A glycine in an exposed helix, with leucines a turn away on either side, marked the centre of the site examined on ribosome-binding factor A from a Gammaproteobacteria bacterium. The binder was a three-helix miniprotein of 83 residues. All structures and effects on binding were computed, and are presumably reasonable guesses rather than measurements.

Target sequence: MAREFHRSDRVGEELQRALSEIIRDKLDDPRFRLVTITEVKLTRDLSHARVFVSTLDDTDHKEVVDALGRATGFMRGELGRRLVIRAVPQLHFEYDETLEQGQRLRSLIDEAVADDRQRADDEAD

Starting binder: DDDDDDDDADALQRALLREFDRLERYAERKYGRKFSPYARQLMRLIRDIFRPLRRAFRRGMFTRSTLRKILRAFRRWERRITR

A model of the two together, with the target as the first chain:
Amino acid sequence: MAREFHRSDRVGEELQRALSEIIRDKLDDPRFRLVTITEVKLTRDLSHARVFVSTLDDTDHKEVVDALGRATGFMRGELGRRLVIRAVPQLHFEYDETLEQGQRLRSLIDEAVADDRQRADDEAD
Amino acid sequence: DDDDDDDDADALQRALLREFDRLERYAERKYGRKFSPYARQLMRLIRDIFRPLRRAFRRGMFTRSTLRKILRAFRRWERRITR
């Protein structure tokens, strides 16, 4: 029933945890100070991992992703030492826009509410 | 059923509310047991979006055009959450 789901989640969670530790403890780069890995999605054959990241400060999103990309070789080496997996996947970092897109959605809704009230007031003119 | 034109905005609004509930439950299952700052921020944001939206829908504040705009933005955001 949930056996395949648990295995996939377990491997992804282990990878996420290990990468978070490596970024925190082994990458001495101030751009990563507030970086969070939000999700790791593996291909079915486990050869490629999409690693989604977010930052909790104003660091440039592209700069963070590019810098992490330059460190993939080092991070894969660290993963090989920490995890018992058949082969260490290739790492593909992407910025996770989920929080920013949600904040934009909230702003859209707030603006729409304000616009509807303004139209009602203007019709009273 | 017979009043399609009168009910289009209402039907869209009800569908959006069901999708908001579904997405909130999905996010709770995926992130609700995680005690990371990211998971807490995301769950707070979801609730902060849906609470005022539900209030506005109850008051019937949105035109069909506005509802479609909200739907497009919601679909984009939903895809990031549910990927």

Initially, the binder's second and third helices lay along target Thr98 to Val113, with binder Leu45, Ile49 and Trp77 around target Gly102. Binder Lys30, Tyr38 and Arg83 reached the neighbouring target strands. Each candidate was made from, and compared with, the best design so far, termed the baseline. Residues below are the binder's unless assigned to the target.

Introducing I49W, A73F and F74Q was predicted to lower binding sharply. Ile49 had rested on target Gly102, Leu105 and Arg106, while Ala73 and Phe74 grazed target Leu105. The candidate could not be placed reliably on the target. Crowding by the larger side chains and loss of a hydrophobic ring were plausible but inseparable causes.

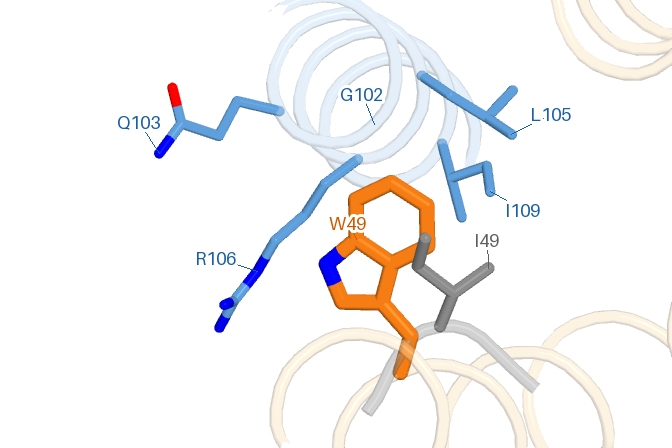
I49W beside target Gly102, Leu105 and Arg106, with the old side chain gray, the new one orange and target residues blue. Dashes in these pictures mark polar contacts in a single prediction; a bond that most other predictions lack is treated as absent in the text.

D1S probably left the binder holding the target about as tightly in the model. Neither side chain at the amino terminus made a lasting target contact, and small shifts elsewhere had no evident net effect.

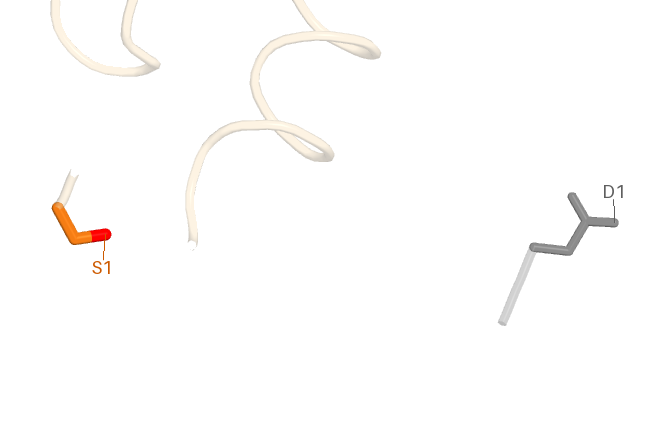
D1S, with the old binder overlaid on the new pose and no target residue near enough to draw.

When Y38T, L53I and M61A were introduced, predicted binding declined. Tyr38 had covered target Thr36, Thr38, Ser54 and Leu99 and hydrogen-bonded to target Asp96; threonine retained only target Thr38. Ile53 still met target Ile109, and position 61 remained marginal. Loss of the ring's reach was the likeliest cause, although it was not isolated.

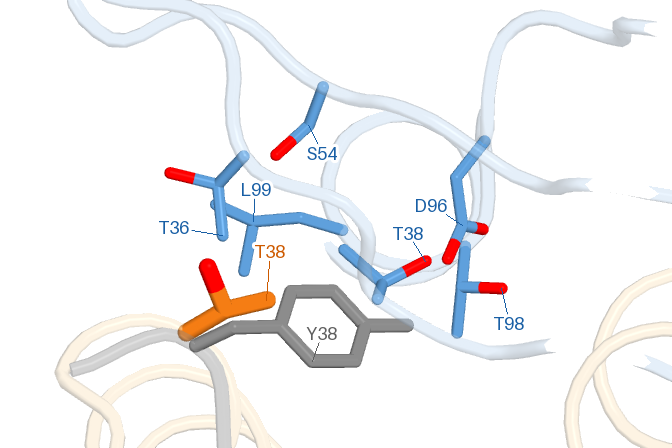
Y38T among target Thr36, Thr38, Ser54, Asp96 and Leu99.

Computed binding under L45A, F74M and R83K was severely impaired. Leu45 had covered target Leu99, Gly102 and Gln103, whereas alanine scarcely reached the first. Lys83 kept the salt bridge to target Glu39 but lost arginine's contacts with target Asp96, Lys41 and Phe52. Either loss could have outweighed the closer packing of Met74 against target Leu105.

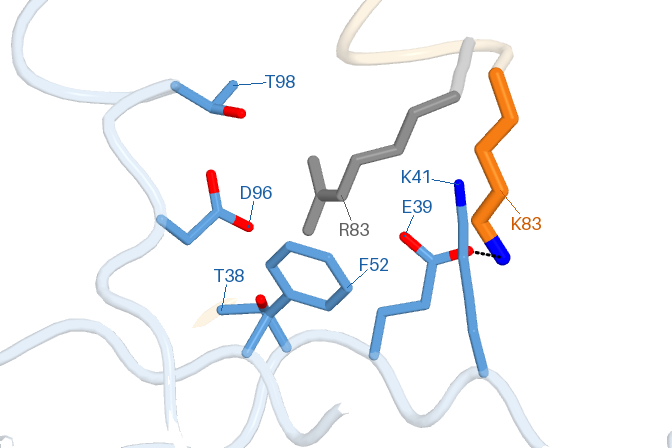
R83K beside target Glu39, Lys41, Phe52 and Asp96.

Introducing R76H was predicted to leave binding intact. Arg76, on the third helix, had only brushed target Gln101, so little was given up when histidine made no lasting contact.

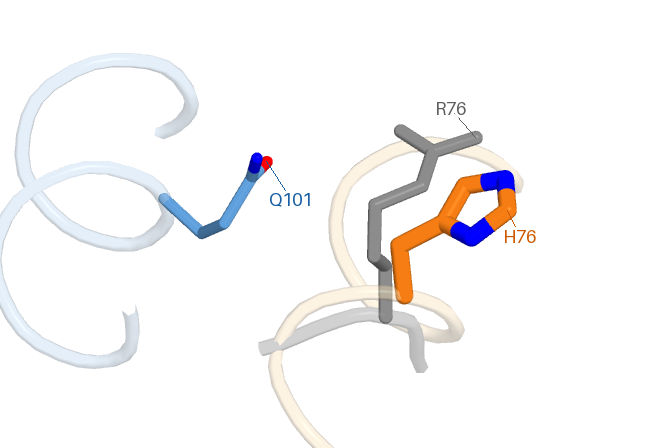
R76H near target Gln101.

K34S, P37R and R76A together left modelled binding about as tight. Arg37 lay against target Leu56, as proline had. Ser34 gave up a faint loop contact with target Gln16, and Ala76 still grazed target Gln101, suggesting tolerant positions at the rim.

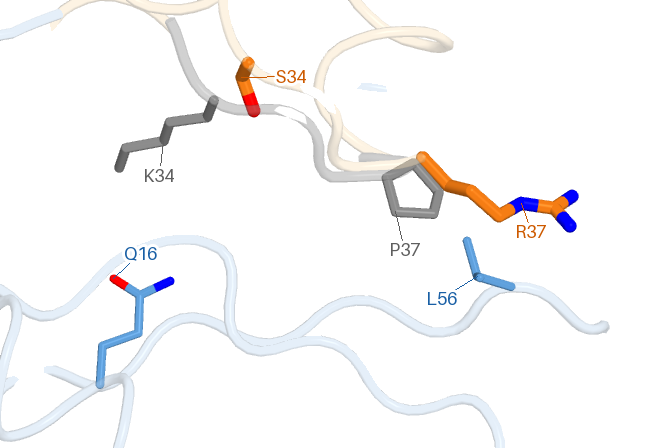
P37R and K34S with target Leu56 and Gln16.

When T66V was introduced, predicted binding held steady. Valine touched target Ala112 more lightly than threonine had, so exchanging a hydroxyl for a methyl group on this part of the third helix brought no apparent benefit.

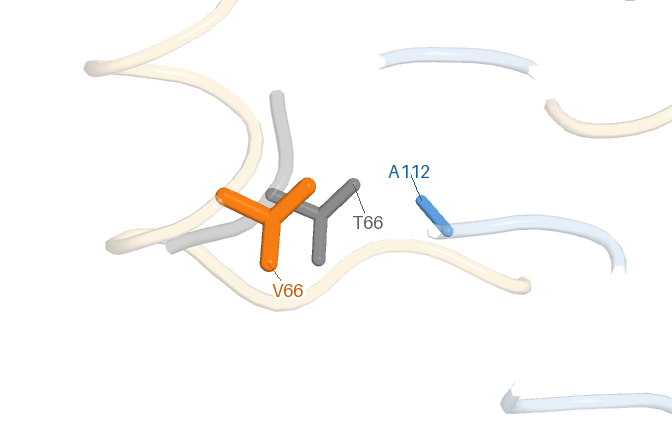
T66V beside target Ala112.

Computed binding under Q41A, T66S and K69R was preserved. The shorter Ala41 and Ser66 largely withdrew from target Leu99 and Ala112, respectively, while Arg69 kept lysine's contact with target Leu108. The Lys30 salt bridge to target Glu39 and the Tyr38 hydrogen bond to target Asp96 also lapsed, suggesting that neither was essential.

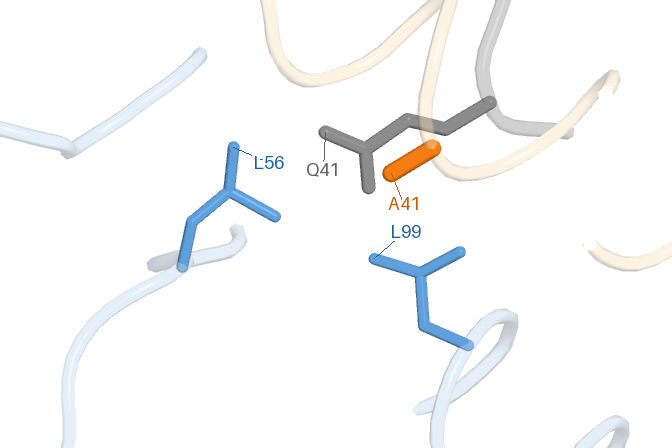
Q41A near target Leu56 and Leu99.

Introducing I49R was predicted to lower binding. Arginine lost isoleucine's packing on target Gly102 and Leu105 and placed a positive charge beside target Arg106. A backbone hydrogen bond to that residue and new contacts from Phe50 apparently could not offset the repulsion and poorer hydrophobic fit.

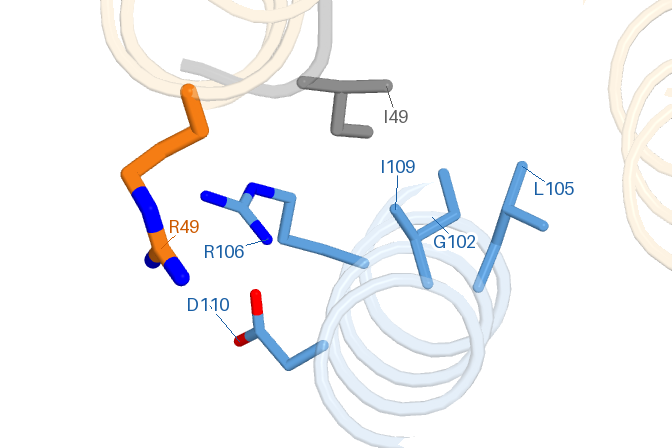
I49R facing target Gly102, Leu105, Arg106 and Ile109.

Q41E probably left predicted affinity unchanged. Glutamate, similar in size to glutamine, stayed against target Leu99 and also reached target Leu56, with no evident penalty for its charge.

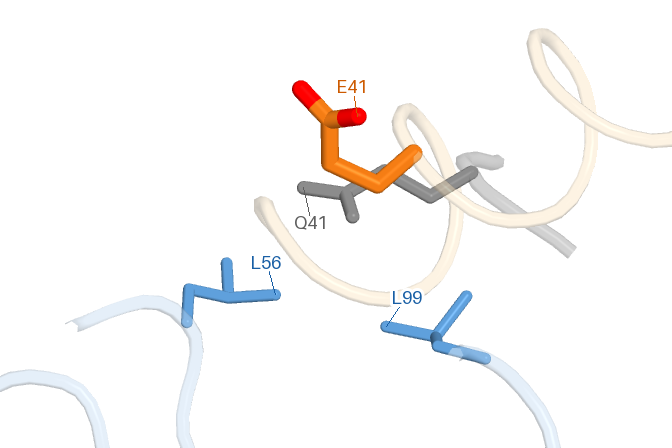
Q41E with target Leu56 and Leu99.

When R80T was introduced, predicted binding improved, and this candidate replaced the starting design as the baseline. Arg80, near the end of the third helix, had lain against target Glu97 and Gln101. Threonine kept the former contact and settled onto target Thr98, hydrogen-bonding to it through both side chain and backbone. Arg83 also gained a hydrogen bond to target Thr98, and Ala73 packed against target Leu105, suggesting that the smaller residue let the helix sit closer.

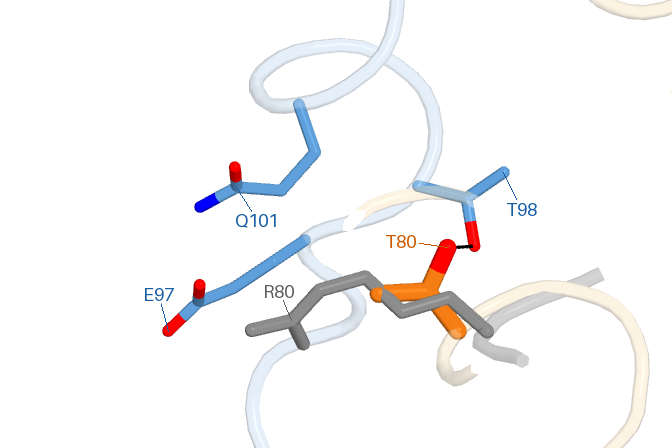
R80T beside target Glu97, Thr98 and Gln101.

Modelled binding under Y38F, P52K and M61A was improved, and all three mutations entered the baseline. Phe38 gave up the hydrogen bond to target Asp96 but packed against it and target Thr98, while retaining target Thr38 and Leu99. Where Pro52 had made no lasting contact, lysine lay along target Arg106 and formed a salt bridge with target Asp110. Removing proline may also have steadied the second helix. Ala61 kept contact with target Asp116 but lost target Val113. The individual contributions were not separated.

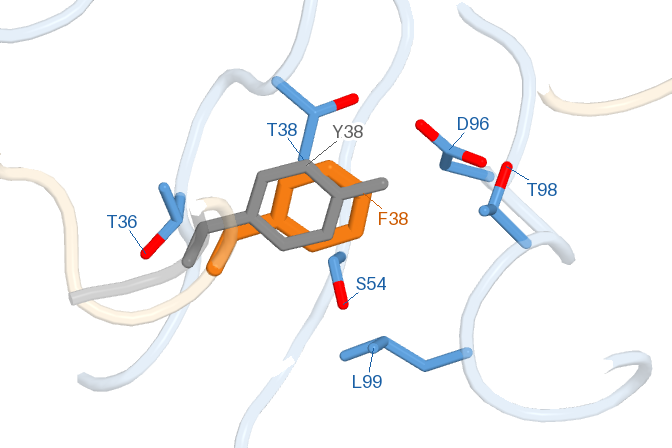
Y38F among target Thr38, Asp96, Thr98 and Leu99.

Introducing I49L, K69R and R76Q was expected to leave binding intact. Leu49 lost target Gly102 but held target Leu105 and Arg106, while Arg69 and Gln76 drew closer to target Leu108 and Gln101, respectively. Thr80 shifted its hydrogen bonding from target Thr98 to target Gln101, and the gains and losses seemed to balance.

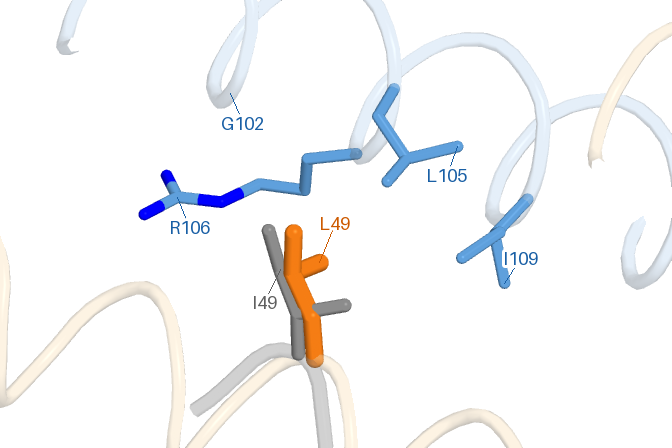
I49L facing target Gly102, Leu105 and Arg106.

A61E left the binder holding the target about as tightly in the model. Glutamate only skimmed target Asp116, against which alanine had packed. Its position in a loop may have let the like charges avoid each other.

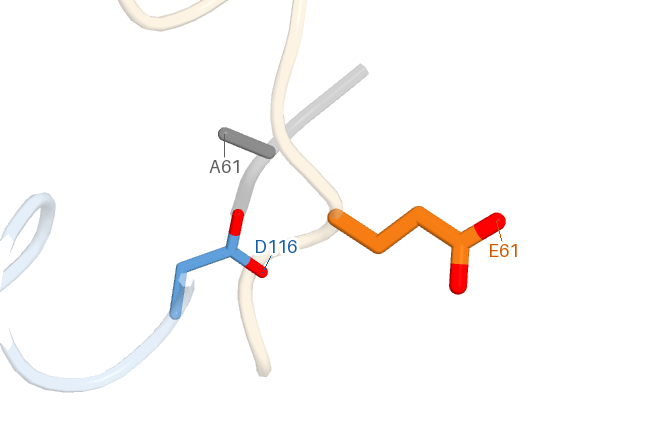
A61E near target Asp116.

When M43Y was introduced, computed binding held steady. Although position 43 lay on the second helix, neither methionine nor tyrosine engaged the target, so the ring added nothing to the interface.

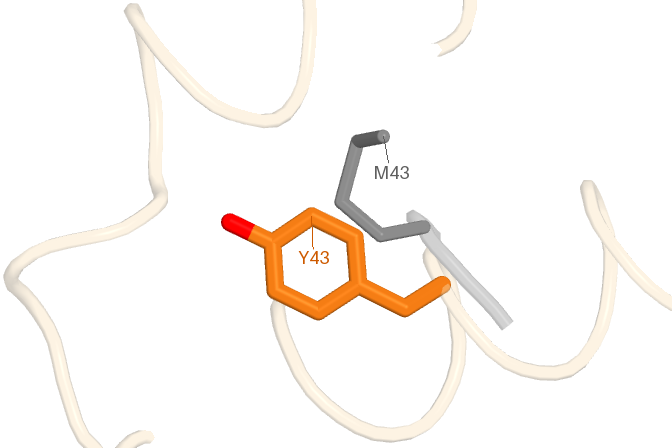
M43Y, with no target residue near enough to draw.

Predicted binding under K30T, L45Q and R76Q was impaired. Thr30 lost the salt bridge to target Glu39. Gln45 stayed over target Gly102 but exchanged contact with target Arg106 for packing on target Leu99 and a hydrogen bond to its backbone. Position 76 remained marginal. Because the salt bridge had lapsed harmlessly before, a polar amide in the hydrophobic centre was the more likely cause, though unproven.

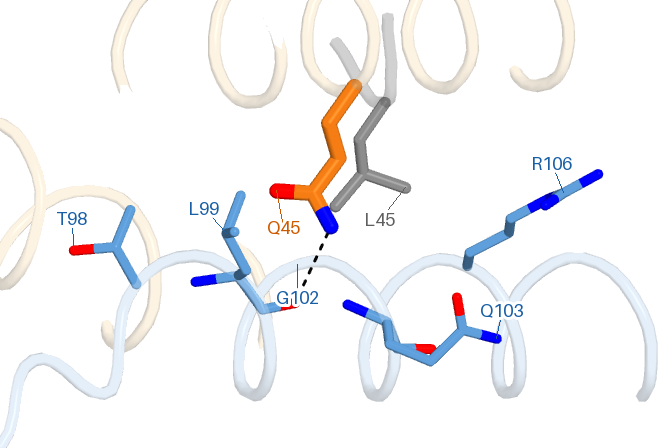
L45Q beside target Leu99, Gly102 and Arg106.

Introducing I49L, T66S and F74L was predicted to leave binding unchanged. Leu49 traded target Gly102 for target Ile109, Leu74 retained target Leu105, and Ser66 still grazed target Ala112. The exchanges kept positions 49 and 74 hydrophobic, and the Asp48 salt bridge to target Arg106 disappeared without net cost.

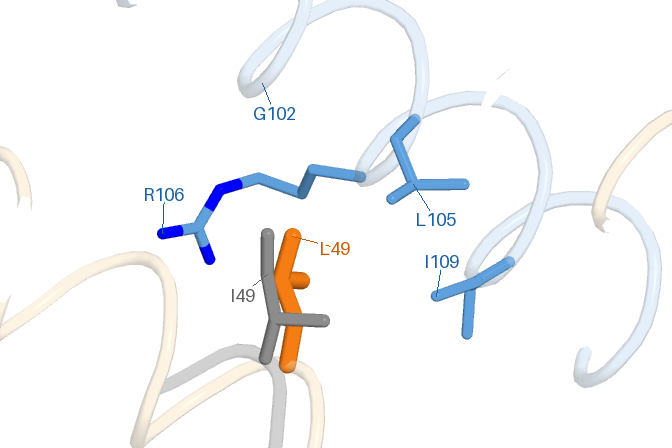
I49L with target Gly102, Leu105, Arg106 and Ile109.

F38K probably left the binder holding the target less tightly in the model. Phenylalanine had packed against target Thr38, Asp96, Thr98 and Leu99, whereas lysine merely brushed the patch and formed no salt bridge with target Asp96. This single mutation supported the inference that the position needed a broad ring.

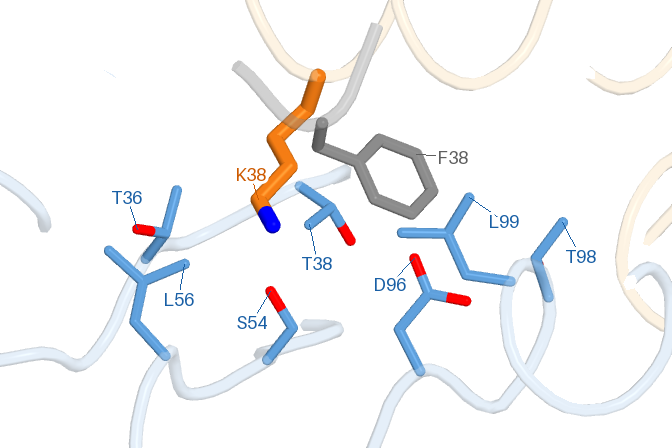
F38K among target Thr38, Ser54, Asp96 and Leu99.

When F62M was introduced, predicted binding held steady. Methionine, in the loop before the third helix, kept phenylalanine's contact with target Ala112 and lost that with target Val113. A flexible hydrophobic side chain apparently sufficed at this end of the site.

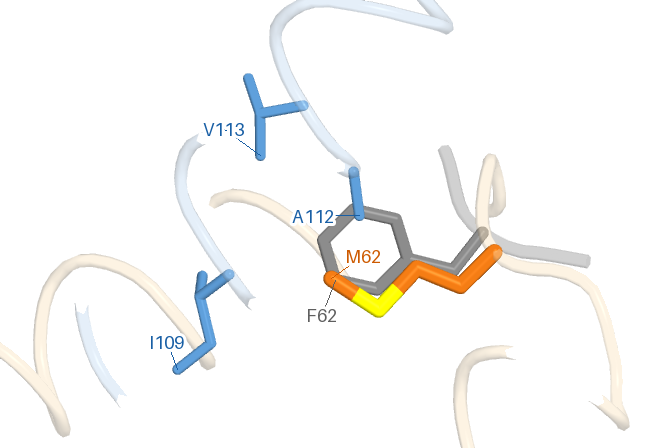
F62M near target Ile109, Ala112 and Val113.

The best design overall carried Y38F, P52K, M61A and R80T, and was predicted to bind far better than the starting design, with a confidently modelled interface.

Final binder: DDDDDDDDADALQRALLREFDRLERYAERKYGRKFSPFARQLMRLIRDIFRKLRRAFRRGAFTRSTLRKILRAFRRWERTITR

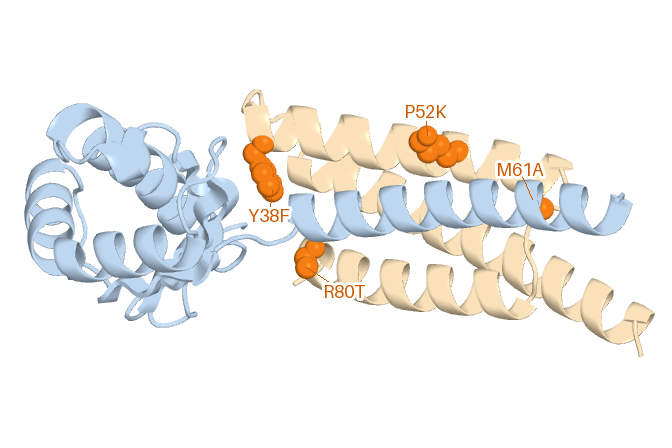
The final complex, with the target pale blue, the binder pale orange and side chains that differ from the start shown as orange spheres.

Overall, the predictions favoured a hydrophobic face along target Leu99, Gly102, Leu105 and Ile109. It was supplied by Leu42, Leu45, isoleucine or leucine at position 49, Leu53 and Trp77, although Leu42 and Trp77 were never varied. They also favoured an aromatic ring at position 38, between the target's strands and helix, and a small hydrogen-bonding threonine at position 80, beside target Thr98. Lys52 facing target Asp110, and Arg83 bridging target Glu39 and Asp96, suited the acidic flanks, but were tested only alongside other mutations. Peripheral positions 41, 61, 62, 66, 69 and 76 tolerated change. The predictions disfavoured positive charge at positions 38 and 49 and, less certainly, a small residue at 38, a small or polar one at 45, and added bulk at 49 and 73.